Student: The target is an antitoxin Xre/MbcA/ParS-like toxin-binding domain-containing protein from Alphaproteobacteria, possibly just one domain of it: MSIESTEVAKPQTRQFRRRVDKPRLTPDAAIRQGRVATLAWERLRDNDAVIAFLNTHADALGGRPLDVAISGEAGIAAVIAHLDATHPKG

The starting design is an 88-residue minibinder: DDFKKVILMFLSSGDLELLFRAFDFVEAMVDNGLASERQVIVYMNEFEKYYEELLKKNVKSPEERREFMRELREDFRELYRRFLRRAQ

In silico complex, binder last:
């Protein structure tokens, strides 16, 4: 019992601490987060598809689309182009 | 600029990292004067609901769950104080 509780608590419970070592988002980065999620939803019209797109590492982007988009205007432009390439409009 | 759909989508995703990204977004809205008091309260309540659901699934100790909820509520208190200071 104690060993099982200890193993479960250590790695997973650290995830429940908000922003352990991450810098606070700048206003522009936070806005880009909202923009990219909105654009992805408008293309995909499916919450699970949006989440999968934003969270799945893309080699073409060098990271997860969500992270790339918040890094700068060039980043969000690259993510939008990636969305167009992987999920083209009908 | 109504980002409500995005915030709720991230909160309800079942993904803890996205849940914290929604919190970061609400925090940015407050810091930029884009949030009303009602919005702050609504989003904090929704956050607490989904956060507690994830705690119940992943943290078996009730004592640890209570401590995480206490830490969250401290974060909310600080955010609300920043909202009030900006509203002055």
């Amino acid at each position: 019992m104690s060993i099982e509780s200890t193993e479960v608590a250590k790695p997973q419970t650290r995830q429940f601490r908000r922003r352990v070592d991450k810098p606070r988002l700048t206003p522009d980065a936070a806005i880009r987060q909202g923009r990219v999620a909105t654009l992805a939803w408008e293309r995909l019209r499916d919450n699970d598809a949006v989440i999968a797109f934003l969270n799945t590492h893309a080699d073409a982007l060098g990271g997860r689309p969500l992270d790339v988009a918040i890094s700068g205007e060039a980043g969000i432009a690259a993510v939008i182009a990636h969305l167009d390439a992987t999920h083209p409009k009908g | 600029d109504d980002f409500k759909k995005v915030i709720l989508m991230f909160l309800s995703s079942g993904d803890l990292e996205l849940l914290f990204r929604a919190f970061d977004f609400v925090e940015a809205m407050v810091d930029n004067g884009l949030a009303s008091e009602r919005q702050v309260i609504v989003y904090m309540n929704e956050f607490e609901k989904y956060y507690e659901e994830l705690l119940k699934k992943n943290v078996k100790s009730p004592e640890e769950r209570r401590e995480f909820m206490r830490e969250l509520r401290e974060d909310f208190r600080e955010l609300y104080r920043r909202f009030l200071r900006r509203a002055q």

How does it sit?

Tutor: The structures and every effect we discuss are computed, with predicted complexes judged at their interface, so nothing is measured. Binder helix 1 lays V6, M9 and F10 against a largely nonpolar target surface that includes A37, V50, I51 and L54. In helix 2, binder R21 reaches target Q33 and D67, while D24 and E27 face a cluster of target arginines. Helices 3 and 4 gather around target F16.

Student: The first step is M9H, in binder helix 1. What happens?

Tutor: Predicted binding is weaker. Methionine nestles against target N47, V50 and I51, whereas with histidine the complex cannot be placed reliably. A rigid, polar ring is probably a poor substitute for a flexible, greasy chain here.

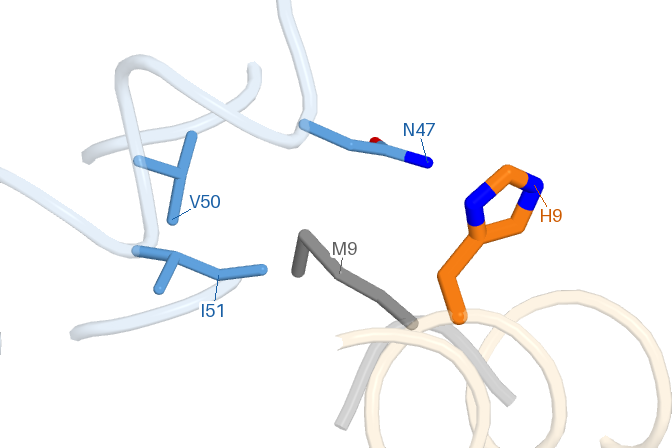
M9H, overlaid on the earlier design's pose, with the old side chain gray, the new one orange and target N47, V50 and I51 blue. In every panel, a dashed line is a polar contact in that particular model; the text goes by what most predictions agree on, which may be fewer bonds.

Student: What about M9Y together with L18Y?

Tutor: The pair is expected to reduce affinity sharply, and again the binding geometry is uncertain. Binder M9 and L18 both lean on target I51, so two bulky rings may crowd that patch. Either mutation could be responsible, and we stay with the starting design.

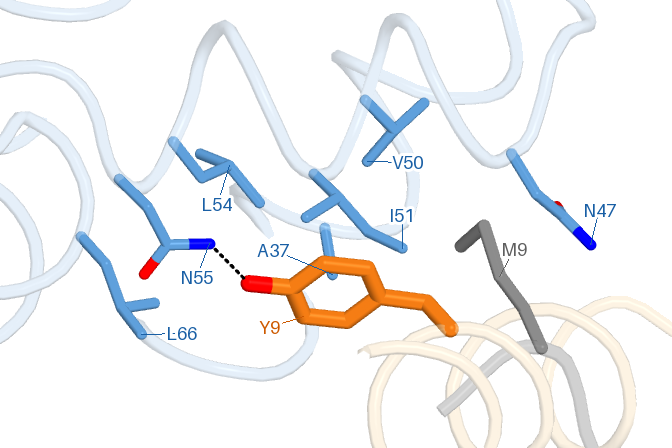
M9Y, shown with target residues including N47, V50, I51 and L54.

Student: Next come E27R and M29L, both in helix 2.

Tutor: This variant outperforms the start in silico and becomes the working design. Binder 27 gives up salt bridges to target R18, R19 and R24, leaving a positive charge near R24, which hardly explains a gain. However, L29 grazes target I31, where methionine had no lasting contact, and binder A28 and F10 now reach target I31 and L66, respectively. Better nonpolar packing may outweigh the lost charge pairs, though neither mutation can take the credit alone.

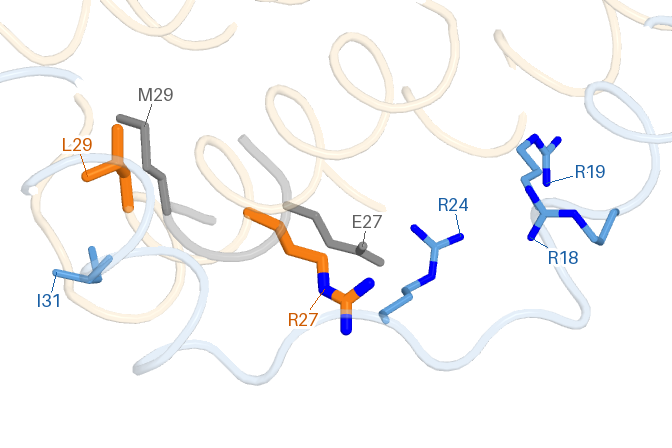
E27R and M29L, with target R18, R19, R24 and I31.

Student: How do E17R and L18Y fare on that design?

Tutor: Predicted binding is greatly reduced, with no dependable model of the complex. Binder E17 had paired with target R64, which an arginine would tend to repel, and L18 had rested on target I51. Both sharp drops so far include L18Y, which makes it a suspect without isolating it.

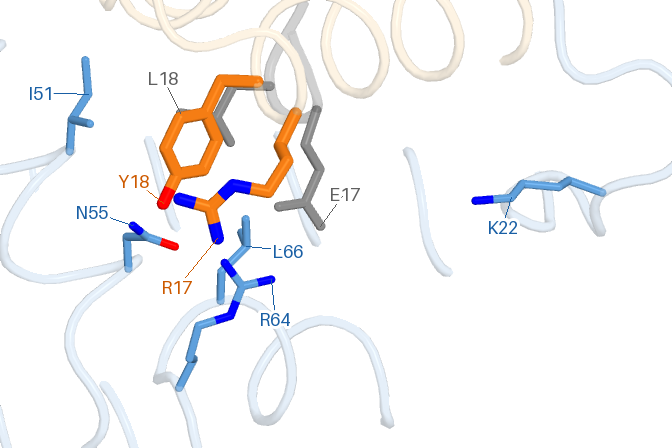
L18Y and E17R, with target K22, I51, N55, R64 and L66.

Student: And L29F?

Tutor: It is predicted to be neutral. The ring makes fuller contact with target I31 than leucine does, but binder F10 loses target L66 and binder D15 loses its hydrogen bond to target N55. The changes may cancel, and L29 stays.

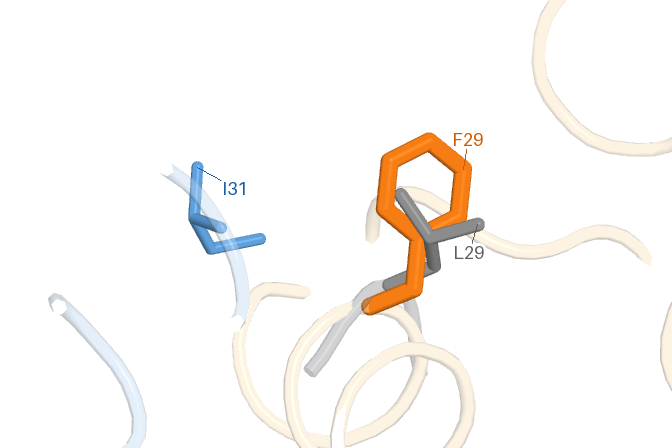
L29F beside target I31.

Student: What if L16A is combined with R27T?

Tutor: Predicted binding is essentially unchanged, so neither is kept. Alanine still touches target Q15 and F16, while threonine removes the like charge near target R24 and finds no regular partner. Unless the effects offset each other, neither the large leucine nor the arginine seems essential.

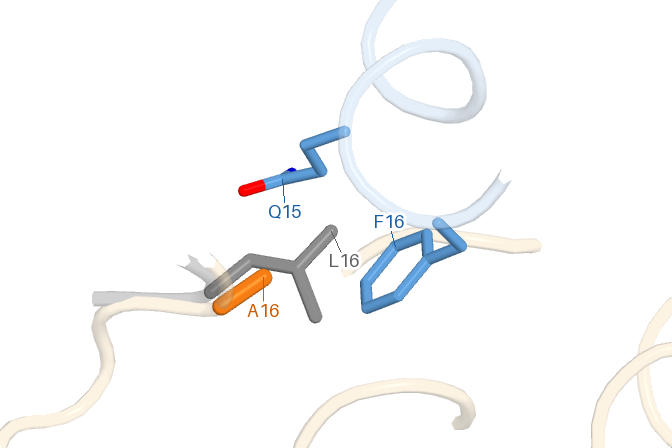
L16A with target Q15 and F16.

Student: Now two phenylalanines become tyrosines, F23Y and F68Y.

Tutor: Together they are predicted to be neutral and are not carried forward. Binder Y68 keeps its contacts with target F16 and R17 and adds a hydrogen bond to the backbone of target T13. Binder 23 loses its faint touch on target R24. A new hydrogen bond need not pay, since a hydroxyl gives up water to form it.

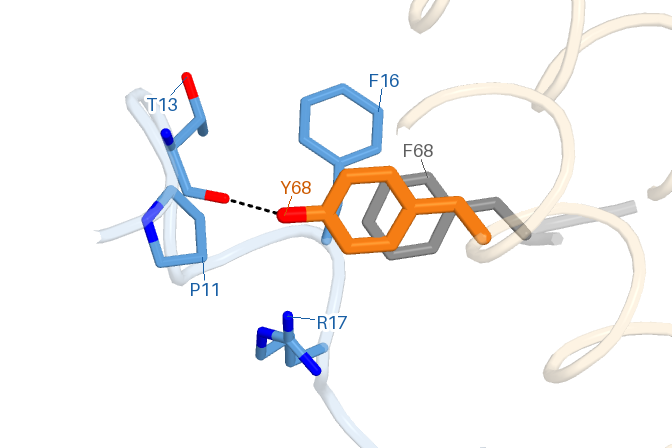
F68Y with target P11, T13, F16 and R17.

Student: What does D75E do in helix 4?

Tutor: It leaves predicted binding about the same. The aspartate only brushes target R24, while the longer glutamate forms a salt bridge with it and lies against target R19. Exposed charge pairs often yield little, which may be the case here. D75 remains.

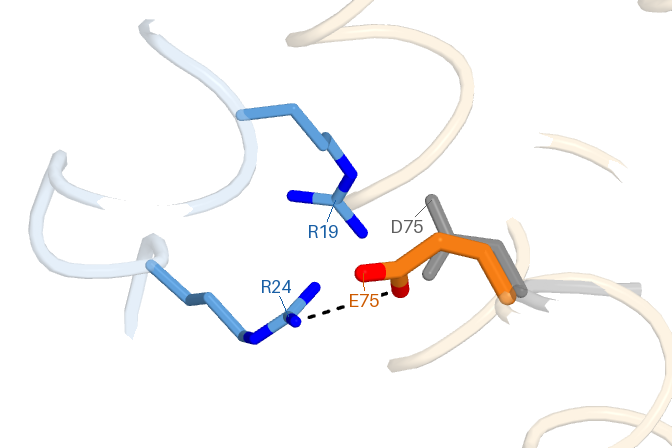
D75E with target R19 and R24.

Student: And R21Q, back in helix 2?

Tutor: That is predicted to be deleterious. Binder R21 hydrogen-bonds to target Q33, lies along Q33 and L66, and forms a salt bridge with D67. Glutamine keeps only the backbone hydrogen bond to Q33. Arginine's reach and charge seem to earn their place, despite target R64 nearby.

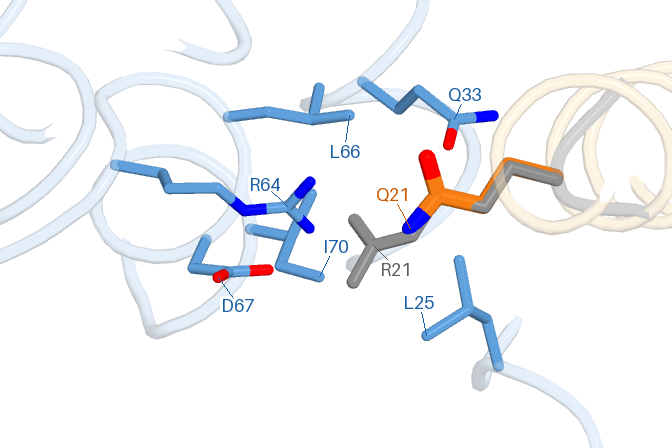
R21Q among target L25, Q33, R64, L66, D67 and I70.

Student: The next step is K5Q, in helix 1.

Tutor: This mutation is expected to enhance affinity, and it joins the working design. Glutamine preserves lysine's contact with target W41 and adds a hydrogen bond to target N47. A neutral amide may also suit this arginine-rich target better than a positive charge. Farther off, binder D24 regains a salt bridge with target R18, so the benefit may not be wholly local.

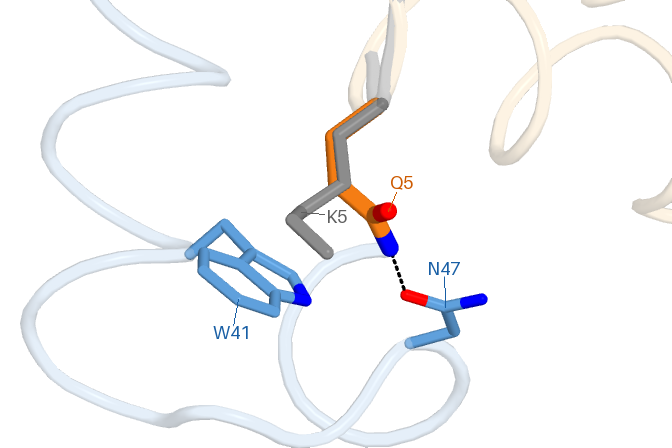
K5Q with target W41 and N47.

Student: With Q5 in place, what does D75E do?

Tutor: Here it underperforms in silico. In this design, binder D75 has a salt bridge to target R19, contacts R19 and V20, and hydrogen-bonds to the V20 backbone. Glutamate trades all that for a salt bridge with target R24. The aspartate apparently has more to lose than it did before, so it stays.

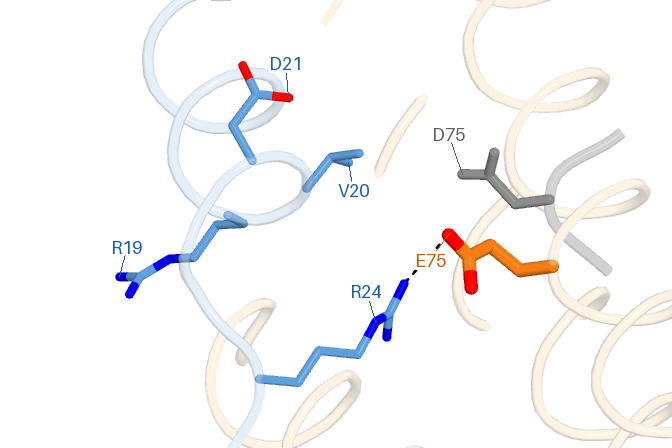
D75E with target R19, V20, D21 and R24.

Student: What about L54V, in binder helix 3?

Tutor: Predicted binding is stronger, and V54 is carried forward. Both side chains touch target F16, so the direct contact does not explain it. The smaller residue may let the helices settle differently: binder L16 now meets target R19, F20 meets target R24, and R21 meets target L25, although some other contacts lapse.

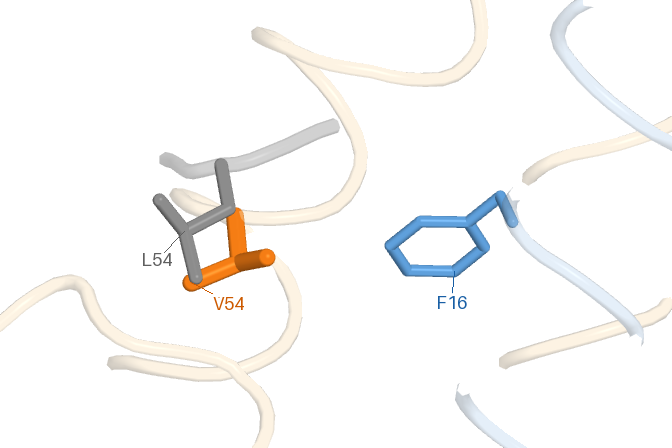
L54V beside target F16.

Student: Then K60L, in the loop after helix 3?

Tutor: A large loss of affinity is predicted. Lysine only skims target Q12, whereas leucine engages target F16 and the binder moves to a different position. Binder F10, L16 and F20 lose target L66, R19 and R24, respectively. A new hydrophobic contact may be drawing the binder out of a better arrangement.

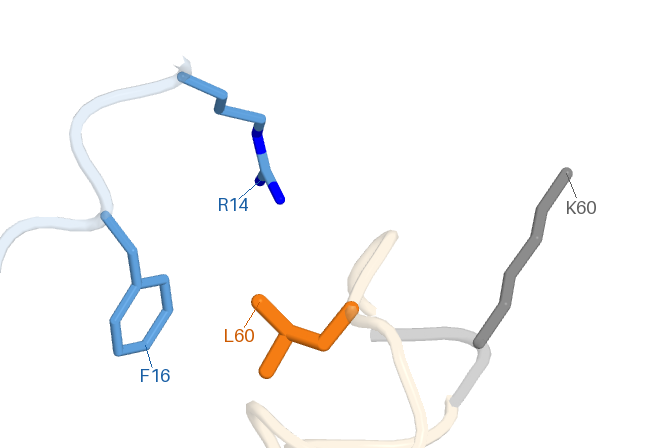
K60L with target R14 and F16, the old binder overlaid on the new pose.

Student: How does F25Y do?

Tutor: Predicted binding is reduced. Either ring lies against target I31 and G34, but with tyrosine, binder L16 loses target R19 and binder F20 loses target V20 and R24. The hydroxyl gains no hydrogen bond on this nonpolar patch and may nudge helix 2 out of place.

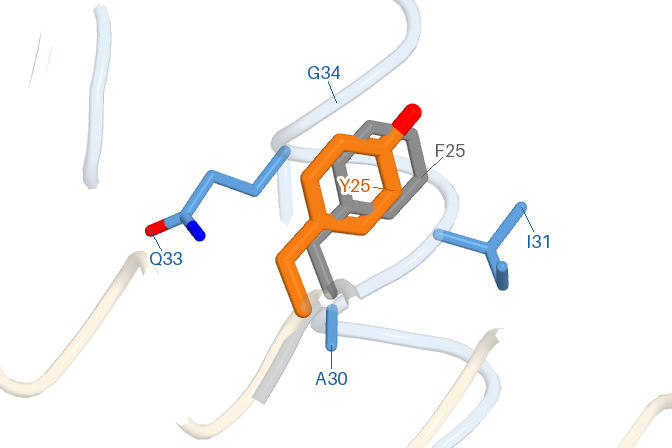
F25Y with target A30, I31, Q33 and G34.

Student: And D75E on the design that now carries V54?

Tutor: It underperforms by a wide margin in silico. Binder D75 has no persistent partner here, and glutamate again bridges to target R24. The binder repositions, however, with F20 losing target R24, L16 losing target R19 and V54 losing target F16. The same salt bridge appears in all three backgrounds without a predicted benefit, and its cost seems to depend on what it displaces.

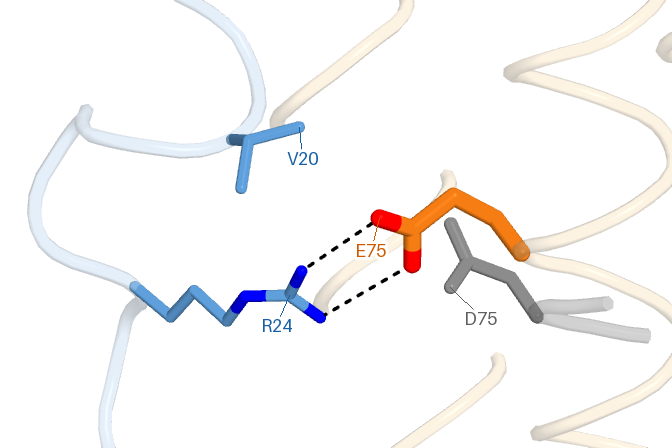
D75E with target V20 and R24.

Student: What happens when F25Y is paired with E67R?

Tutor: Predicted binding is weaker than for the working design. Binder 67 stays clear of the target as either residue. Y25 still meets target I31 and G34, while binder F20 again loses target V20 and binder R21 loses its hydrogen bond to the backbone of target L66. The outcome resembles F25Y alone, so tyrosine could account for it.

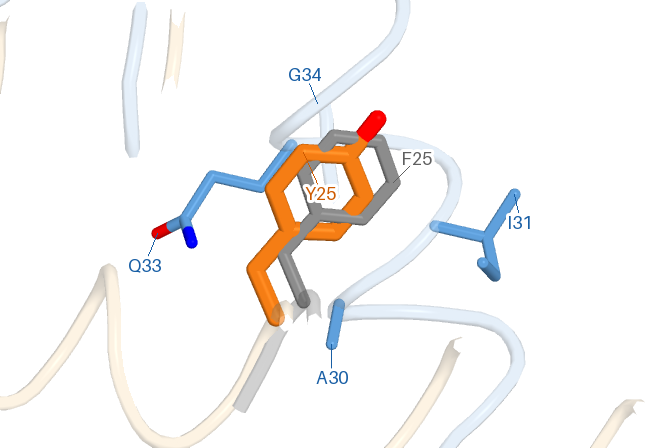
F25Y, from the paired mutations, with target A30, I31, Q33 and G34.

Student: E71R reverses a charge in helix 4. What is the result?

Tutor: It is predicted to be neutral and is not adopted. A salt bridge with target R17 becomes a pairing of like charges, with no other contacts changing. The contacts would suggest a penalty, so perhaps that bridge contributes little.

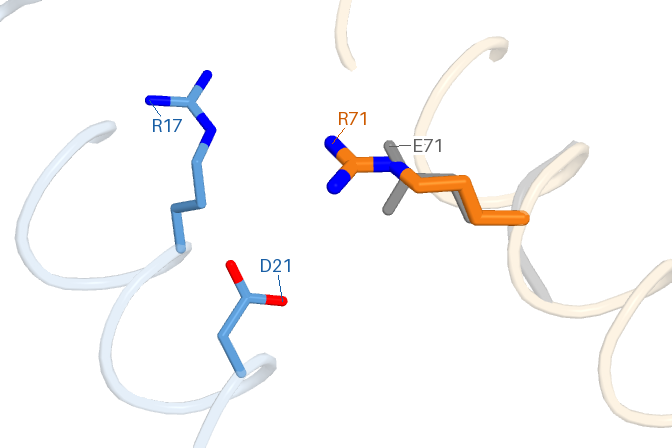
E71R with target R17 and D21.

Student: And E64R, in the same helix?

Tutor: This one is predicted to be strongly deleterious. Binder E64 sits against target T13 and hydrogen-bonds to it, while arginine finds no stable contact. Binder R21 also loses its bond to the backbone of target L66. The glutamate may help anchor the target's N-terminal region, where K10 and R17 could repel an arginine.

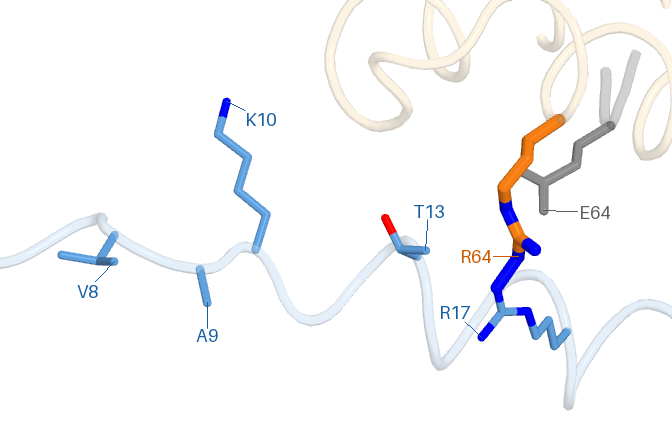
E64R with target V8, A9, K10, T13 and R17.

Student: Which design comes out best overall?

Tutor: The one carrying K5Q, E27R, M29L and L54V, which far outperforms the start in silico and has a confidently predicted interface: DDFKQVILMFLSSGDLELLFRAFDFVRALVDNGLASERQVIVYMNEFEKYYEEVLKKNVKSPEERREFMRELREDFRELYRRFLRRAQ

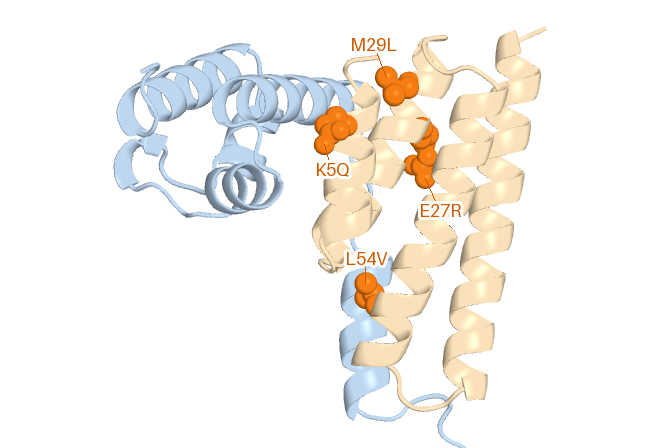
The final complex, with the target pale blue, the binder pale orange and the side chains that differ from the start as orange spheres.

Student: So what does this target want from a binder?

Tutor: The predictions favor nonpolar side chains along the target surface from I31 to I51 and L66. That means methionine at binder 9, phenylalanine at 25 and probably leucine at 18, alongside V6 and F10, which are never varied. Around target F16, they prefer valine to leucine at binder 54, with L55, V59 and F68 completing the cluster.

The favored polar residues are glutamine at binder 5 for target W41 and N47, arginine at 21 for target Q33 and D67, and glutamate at 64 for target T13. Binder 27 and 71 appear tolerant of charge changes.

The predictions argue against histidine at binder 9, tyrosine at 25, leucine at 60, arginine at 64 and glutamate at 75, and less conclusively against tyrosine at 9 or 18 and arginine at 17. An extra salt bridge or hydrophobic contact is not enough for a predicted gain, especially when it disturbs the packing already in place.